# Side-chain requirements of a minibinder against a Verrucomicrobiales nucleotidyltransferase

The target is a nucleotidyltransferase family protein from Verrucomicrobiales, or possibly one domain of it. Its binding site combines a short strand available for backbone pairing with the N-terminal segment and nearby helices and loops.

Target sequence: MILSQELIHIVNAMANEGIAYAVCGGFAVGLHGYPRMTFDLDLLIQESDVGRFAAAVRPLGFDVVAGTFAFRRGTPQETRFWRVSKHDGPDHLVLDALLVTPVFEKVWQTRQRMEFDGHEVWVVSRDGLAIMKTLSGRAKDLADLKNLGILPGDEEQPEPV

Starting 63-residue minibinder: MSELKRKLAEALAELMQEESAIYLILIYGKDITVYMTKNERVMRKIREIAAKYGDYDVRFKLR

Here is the predicted structure of the unmutated complex.
């Protein structure tokens, strides 16, 4: 299973269903030319599209739903995401759909098309990444290592919504 | 994740800090895809690291 091909399959499903999105997270950091190693997929979508998004990615094998979670719940800096996984034998691929809330509105408005592997994809802008990184307050490099093993996750734990 | 996969990730992360040719590394299961400018010395190092820590399929996308 090739991570870039999984992204292309998801992007095609979003286009087929008319679901607006933007690639974000470590993948987007790399697309903007900042060296990055990544193990999972992060997209930004409208909160109202979660049901359609879930239905669109299920045929691609993303069918192990963890649910919707929030960081800093109940504060002006609250961020939310919906998490689903694709299992492939002993391996699993995490797909997070970060949800457009007031804190991400500018990120959403500035999303742009970029080329990846001969395909056009929607991606958060450099300014959008800076906003998202400021709100997360975490080194995404460590998140990549944590996904590989015994390193702990982010110190701040999201809450179920 | 196994200790070998953690060591793989650490070695690749260290190499990325040392080599500006590498832009993006994508890892899933046994598949490693590396986006970089052509640099055969660096490509050889990546293959050596992958072989040291497991049976990985290494794929390059050159700019």
């Amino acid at each position: 299973m090739i991570l870039s091909q999984e992204l292309i399959h998801i992007v095609n499903a979003m286009a087929n269903e008319g679901i607006a999105y933007a690639v974000c997270g470590g993948f987007a950091v790399g697309l903007h030319g900042y060296p990055r190693m990544t193990f999972d997929l992060d997209l930004l979508i409208q909160e109202s599209d979660v049901g359609r998004f879930a239905a669109a990615v299920r045929p691609l094998g993303f069918d192990v739903v963890a649910g919707t979670f929030a960081f800093r719940r109940g504060t002006p800096q609250e961020t939310r995401f919906w998490r689903v996984s694709k299992h492939d034998g002993p391996d699993h691929l995490v797909l997070d759909a970060l949800l457009v809330t007031p804190v991400f509105e500018k990120v959403w408005q500035t999303r742009q098309r970029m080329e990846f592997d001969g395909h056009e994809v929607w991606v958060v802008s450099r300014d959008g990444l800076a906003i998202m990184k400021t709100l997360s307050g975490r080194a995404k490099d460590l998140a990549d290592l944590k996904n590989l093993g015994i390193l702990p996750g982010d110190e701040e734990q999201p809450e179920p919504v | 994740m196994s200790e070998l996969k953690r060591k793989l990730a650490e070695a690749l992360a260290e190499l990325m800090q040392e080599e500006s040719a590498i832009y993006l590394i994508l890892i899933y299961g046994k598949d490693i895809t590396v986006y970089m400018t052509k640099n055969e010395r660096v490509m050889r190092k990546i293959r050596e690291i992958a072989a040291k820590y497991g049976d990985y399929d290494v794929r390059f996308k050159l700019r």

The binder's first strand pairs with target Arg36 and Thr38. Its first helix covers target Pro35 to Met37, while its second strand reaches target Met1, Ile2, Phe116 and Asp117. All structures and outcomes here are computed from a structural model and, though plausible, have not been verified by measurement. Each trial makes replacements in the current lead, the best binder so far, and is compared with it.

## 1. Y23L

Binder Tyr23, in the first strand, forms a backbone hydrogen bond with target Arg36. With leucine here, predicted affinity is higher, and the variant becomes the current lead. The backbone bond persists, so the contacts do not explain the gain.

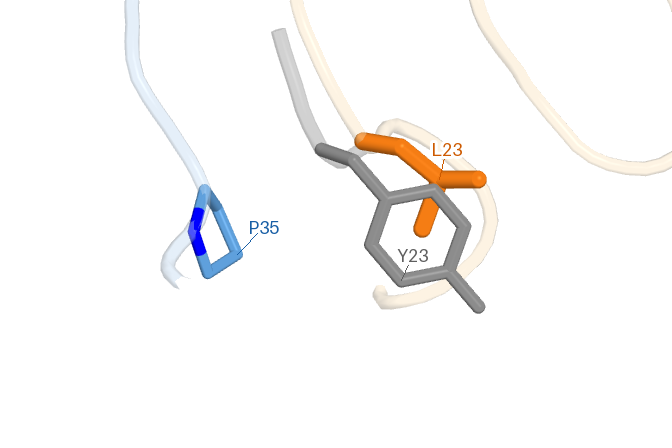
Y23L near target Pro35, with the old side chain in gray, the new one in orange and the target in blue. Throughout, dashed lines are the polar contacts of just the one model drawn; some don't hold up in repeat predictions, and the text doesn't count them.

## 2. R63M

The binder's terminal Arg63 has no lasting contact with the target. Methionine leaves the modelled interaction about the same and is not kept. It also makes no lasting contact, which probably explains why losing the charge matters little.

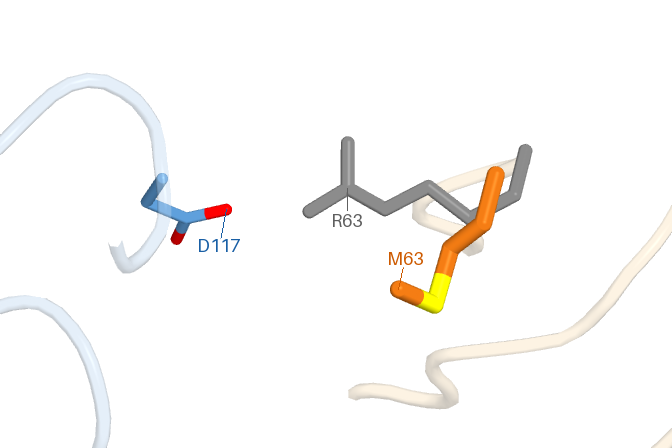
R63M shown with target Asp117.

## 3. M16Y+I27Y

Binder Met16 rests against target Pro35 and Arg36, while binder Ile27 touches target Met37 and Phe39 and pairs with the Thr38 backbone. Tyrosine at both positions makes the modelled interaction far weaker, and the pair is discarded. The binder can no longer be placed reliably. The rings may crowd the interface, but this trial cannot separate their effects.

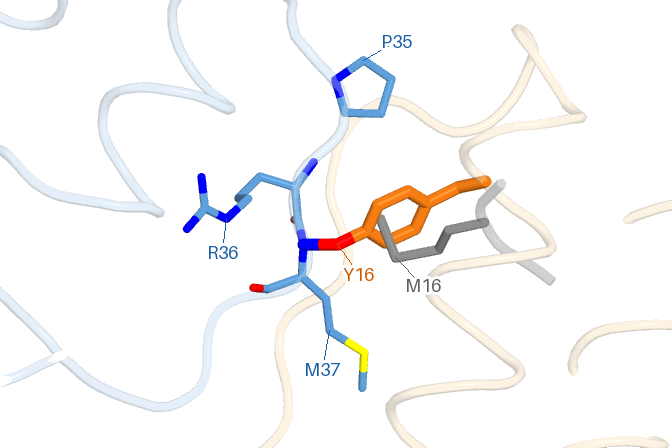
M16Y beside target Pro35, Arg36 and Met37.

## 4. I25P

Binder Ile25 forms backbone hydrogen bonds with target Arg36 and Thr38 and lies against Met37. Predicted affinity is far lower with proline, so isoleucine stays. The model finds no dependable binding arrangement. Proline lacks an amide hydrogen and restricts the backbone, so it probably disrupts the strand pairing.

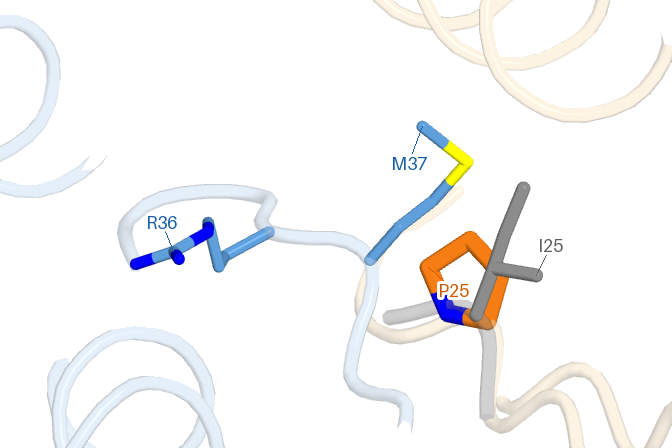
I25P beside target Arg36 and Met37.

## 5. Y28F+Y35N

Binder Tyr28 touches target Met1, Asp88, Asp91, His92 and Leu93, hydrogen bonding to the His92 and Leu93 backbone. Binder Tyr35 lies against target Phe116 and Asp117 and hydrogen bonds to the latter. The modelled interaction gets weaker, and neither replacement is kept.

Binder Phe28 retains those neighbours and adds target Leu3 but loses the hydrogen bonds, while binder Asn35 only grazes target Phe116. Either loss could outweigh a new contact between binder Leu24 and target Phe27.

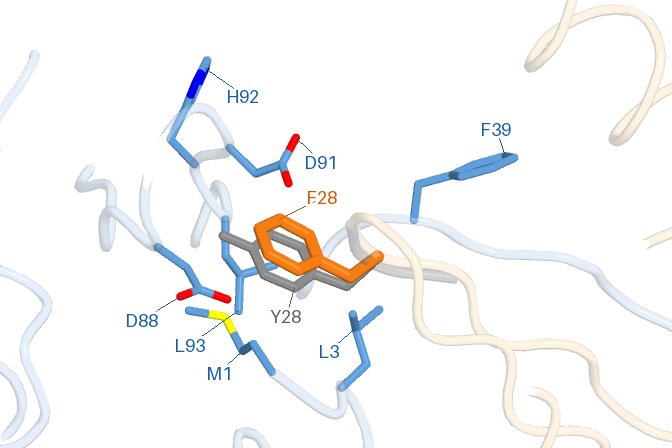
Y28F among target Met1, Leu3, Asp88, Asp91, His92 and Leu93.

## 6. Y35K

Lysine replaces binder Tyr35, the partner of target Phe116 and Asp117. Predicted affinity falls sharply, and the current lead stands. No reliable bound position emerges. Although lysine could in principle pair with aspartate, its charge apparently cannot substitute for the ring and hydroxyl.

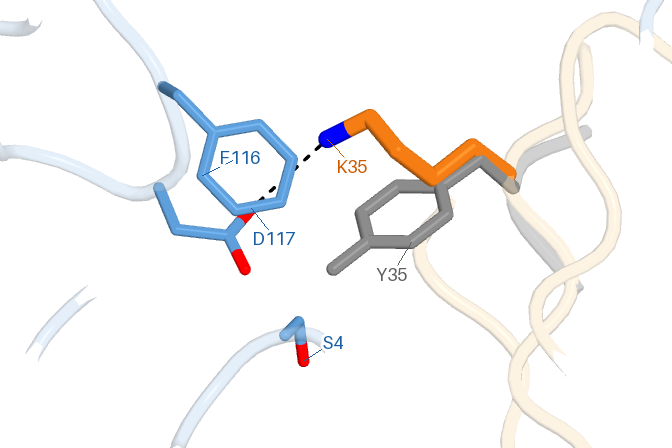
Y35K with target Ser4, Phe116 and Asp117.

## 7. M16Y

Binder Met16, which covers target Pro35 and Arg36, now changes alone. The result is a far weaker modelled interaction, and methionine is retained. The binder's placement is again uncertain, possibly because a rigid ring cannot fit where flexible methionine does. This replacement is enough to account for trial 3, leaving the effect of I27Y unknown.

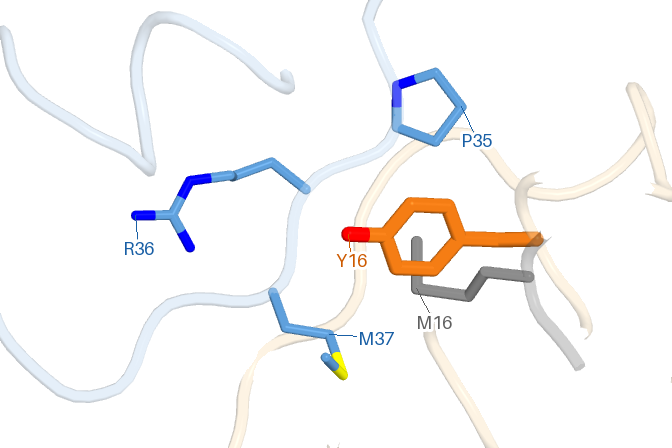
M16Y with target Pro35, Arg36 and Met37.

## 8. L12F+Y35M

Binder Leu12 touches target Met37 from the first helix, and binder Tyr35 engages target Phe116 and Asp117. Together the replacements give lower predicted affinity and are dropped. Binder Phe12 still meets target Met37, but binder Met35 keeps only target Phe116. The lost tyrosine hydrogen bond is a plausible cause, even though binder Lys61 gains a salt bridge to target Asp117.

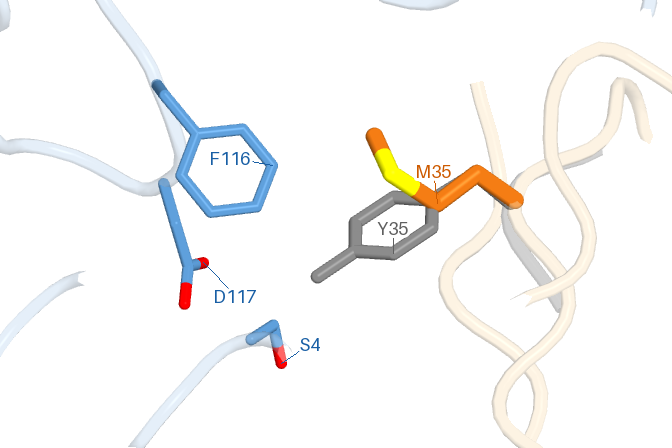
Y35M with target Ser4, Phe116 and Asp117.

## 9. L8M+L24M

Binder Leu8 has no persistent target contact, whereas binder Leu24 leans on target Arg36. The modelled interaction gets stronger, and both methionines enter the current lead.

Binder Met8 remains out of steady contact, while binder Met24 reaches Phe27 and Gly30 in a target helix. Binder Leu23 loses its backbone bond to target Arg36, and binder Tyr28 loses target Asp88. The new nonpolar packing may explain the gain, although neither replacement is tested alone.

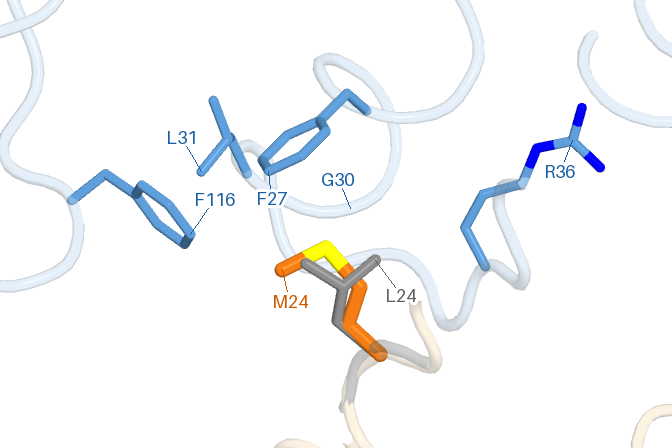
L24M among target Phe27, Gly30, Leu31, Arg36 and Phe116.

## 10. K30P

Binder Lys30 occupies a loop and makes no sustained target contact. Proline raises predicted affinity and is carried forward. It merely brushes target Asp91, while binder Tyr28 gains contact with target Glu6. Proline may steady the turn between the first two strands, where its rigidity could be useful.

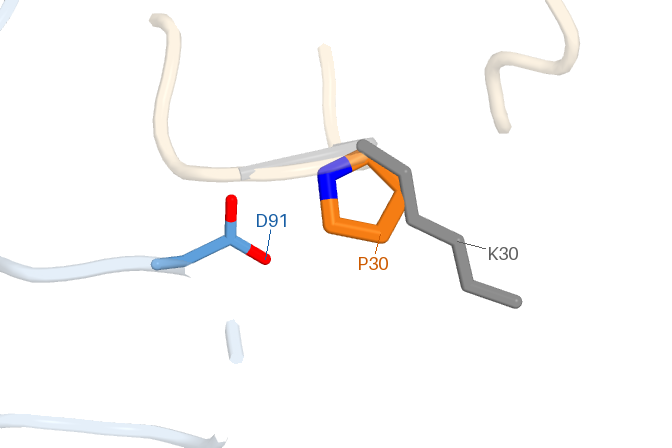
K30P near target Asp91.

## 11. L23T+Y35H

Binder Leu23 now lightly touches target Tyr34, Pro35 and Arg36, and binder Tyr35 still engages target Phe116 and Asp117. Predicted affinity is far lower for this pair, which is set aside. Binder Thr23 regains the backbone bond to target Arg36, but binder His35 contacts only target Phe116. Losing target Asp117 fits the earlier results at position 35, though threonine may also contribute.

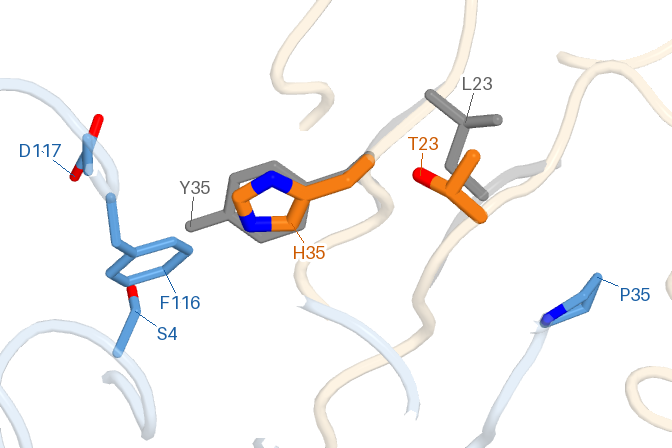
L23T+Y35H with target Ser4, Pro35, Phe116 and Asp117.

## 12. Y28A

In the current lead, Tyr28 spans target Met1, Leu3, Glu6, His92 and Leu93. Shortening it to alanine strengthens the modelled interaction, and the replacement is adopted. Binder Ala28 touches only target Met1 and Leu3. The contacts alone do not explain the gain, but the large ring may have been awkward to accommodate.

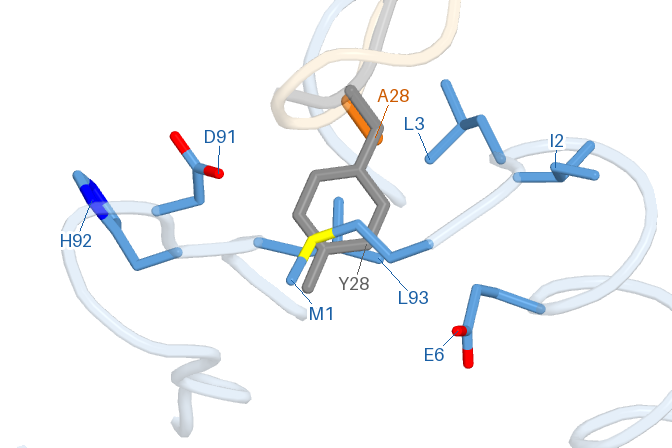
Y28A among target Met1, Leu3, Glu6, His92 and Leu93.

## 13. L12F

Binder Leu12, against target Met37, is replaced on its own. Predicted affinity is essentially unchanged, so leucine stays. Phenylalanine keeps that contact, while binder Leu23 recovers its backbone bond to target Arg36 and binder Met24 loses target Phe27. This tolerance points to Y35M as the liability in trial 8, although the current lead has since changed.

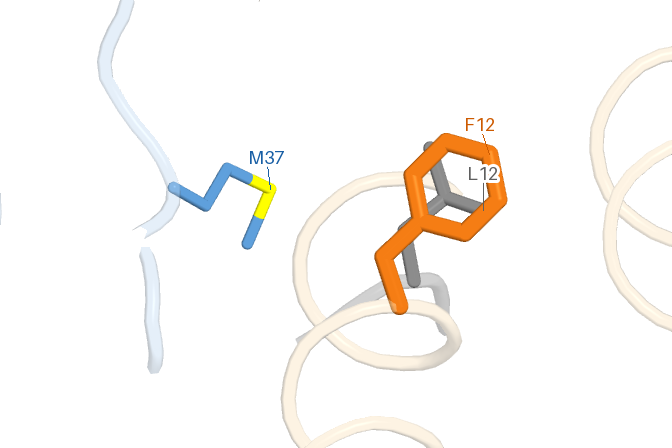
L12F beside target Met37.

## 14. A9V+L23I

Binder Ala9 meets target Phe39, and binder Leu23 skims target Tyr34, Pro35 and Arg36. The modelled interaction holds about level, and the pair is not adopted. Binder Val9 adds target Met37, and binder Ile23 remains peripheral. Binder Met1 and Met24 lose target Phe39 and Phe27, respectively, perhaps offsetting the added packing.

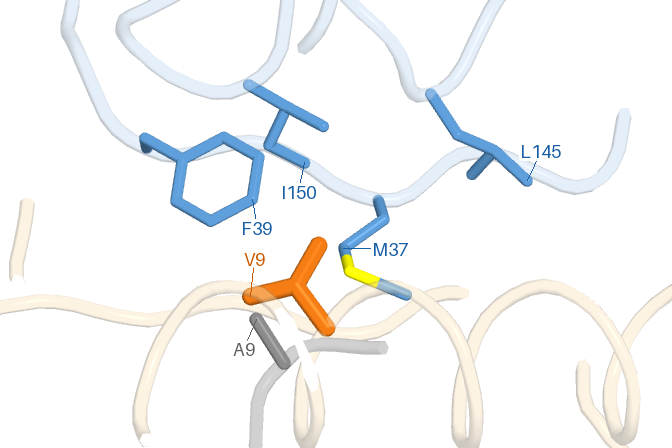
A9V with target Met37, Phe39, Leu145 and Ile150.

## 15. R59I

Binder Arg59, in the third strand, lies against target Ile2. Isoleucine gives similar predicted affinity and is not retained. It preserves the contact, suggesting that the nonpolar part of arginine matters more here than its charge.

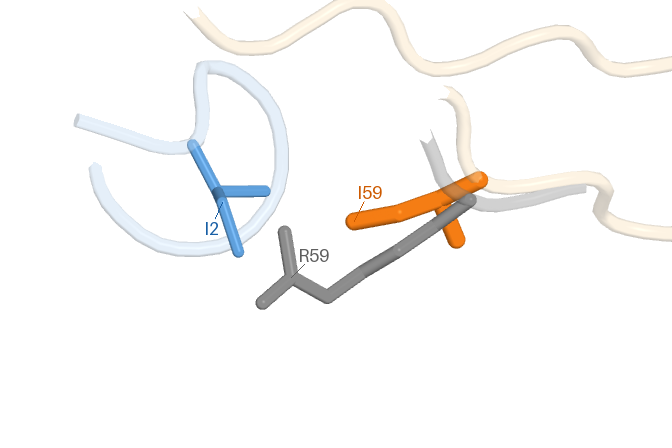
R59I beside target Ile2.

## 16. A9N

Asparagine replaces binder Ala9, next to target Phe39. The modelled interaction is about as strong as before, and alanine remains. Binder Asn9 reaches both target Met37 and Phe39, but binder Met1, Met24 and Ile27 lose target Phe39, Phe27 and Met37, respectively. These changes may cancel.

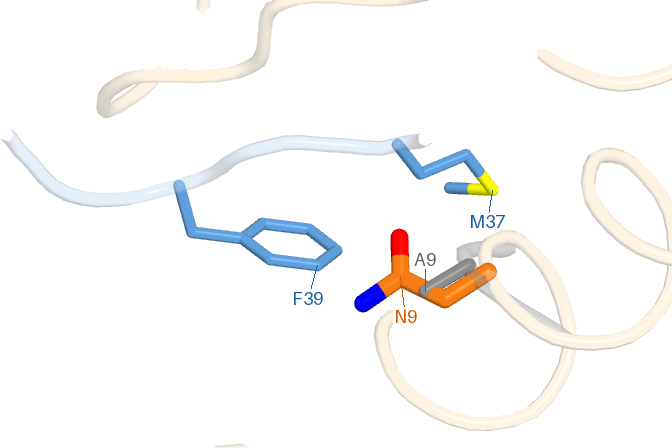
A9N beside target Met37 and Phe39.

## 17. A9E

Glutamate introduces a charge where binder Ala9 touches target Phe39. Predicted affinity shows no clear change, and the current lead is kept. Binder Glu9 maintains the contact with target Phe39, while binder Met1 loses it. The position is probably exposed enough to accommodate varied side chains.

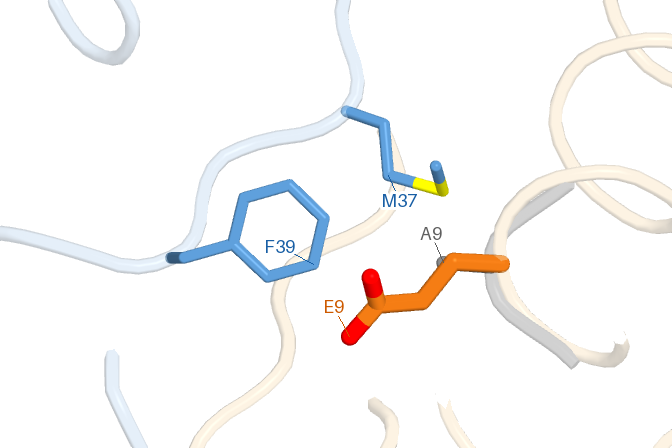
A9E beside target Met37 and Phe39.

## The final design and what the target favors

The best design is that of trial 12, carrying L8M+Y23L+L24M+Y28A+K30P. Its predicted affinity is far higher than that of the starting binder, and its interface is modelled with confidence.

Final sequence: MSELKRKMAEALAELMQEESAILMILIAGPDITVYMTKNERVMRKIREIAAKYGDYDVRFKLR

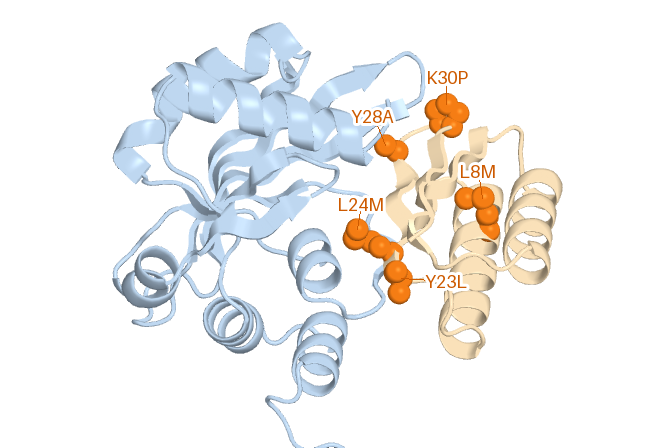
The final complex, with the target in pale blue, the binder in pale orange and side chains that differ from the start as orange spheres.

The predictions favor a binder strand whose Ile25 and Ile27 pair with the backbone of target Arg36 and Thr38 while their nonpolar side chains cover target Met37 and Phe39. Around this pairing, they favor flexible binder Met16 over target Pro35 to Met37, and binder Tyr35, which offers a ring to target Phe116 and a hydrogen bond to Asp117. Binder Leu26 and Asp31 engage the target's N-terminal segment, but their alternatives are untested.

Higher predicted affinity also accompanies leucine at binder position 23, a small alanine at 28, proline in the loop at 30, and methionine at 24 against the target helix, the last tested only alongside L8M. Binder positions 9, 12, 59 and 63 tolerate the replacements tried without clear benefit. The predictions argue against proline within the pairing strand, a bulky tyrosine at position 16, and giving up the tyrosine at position 35.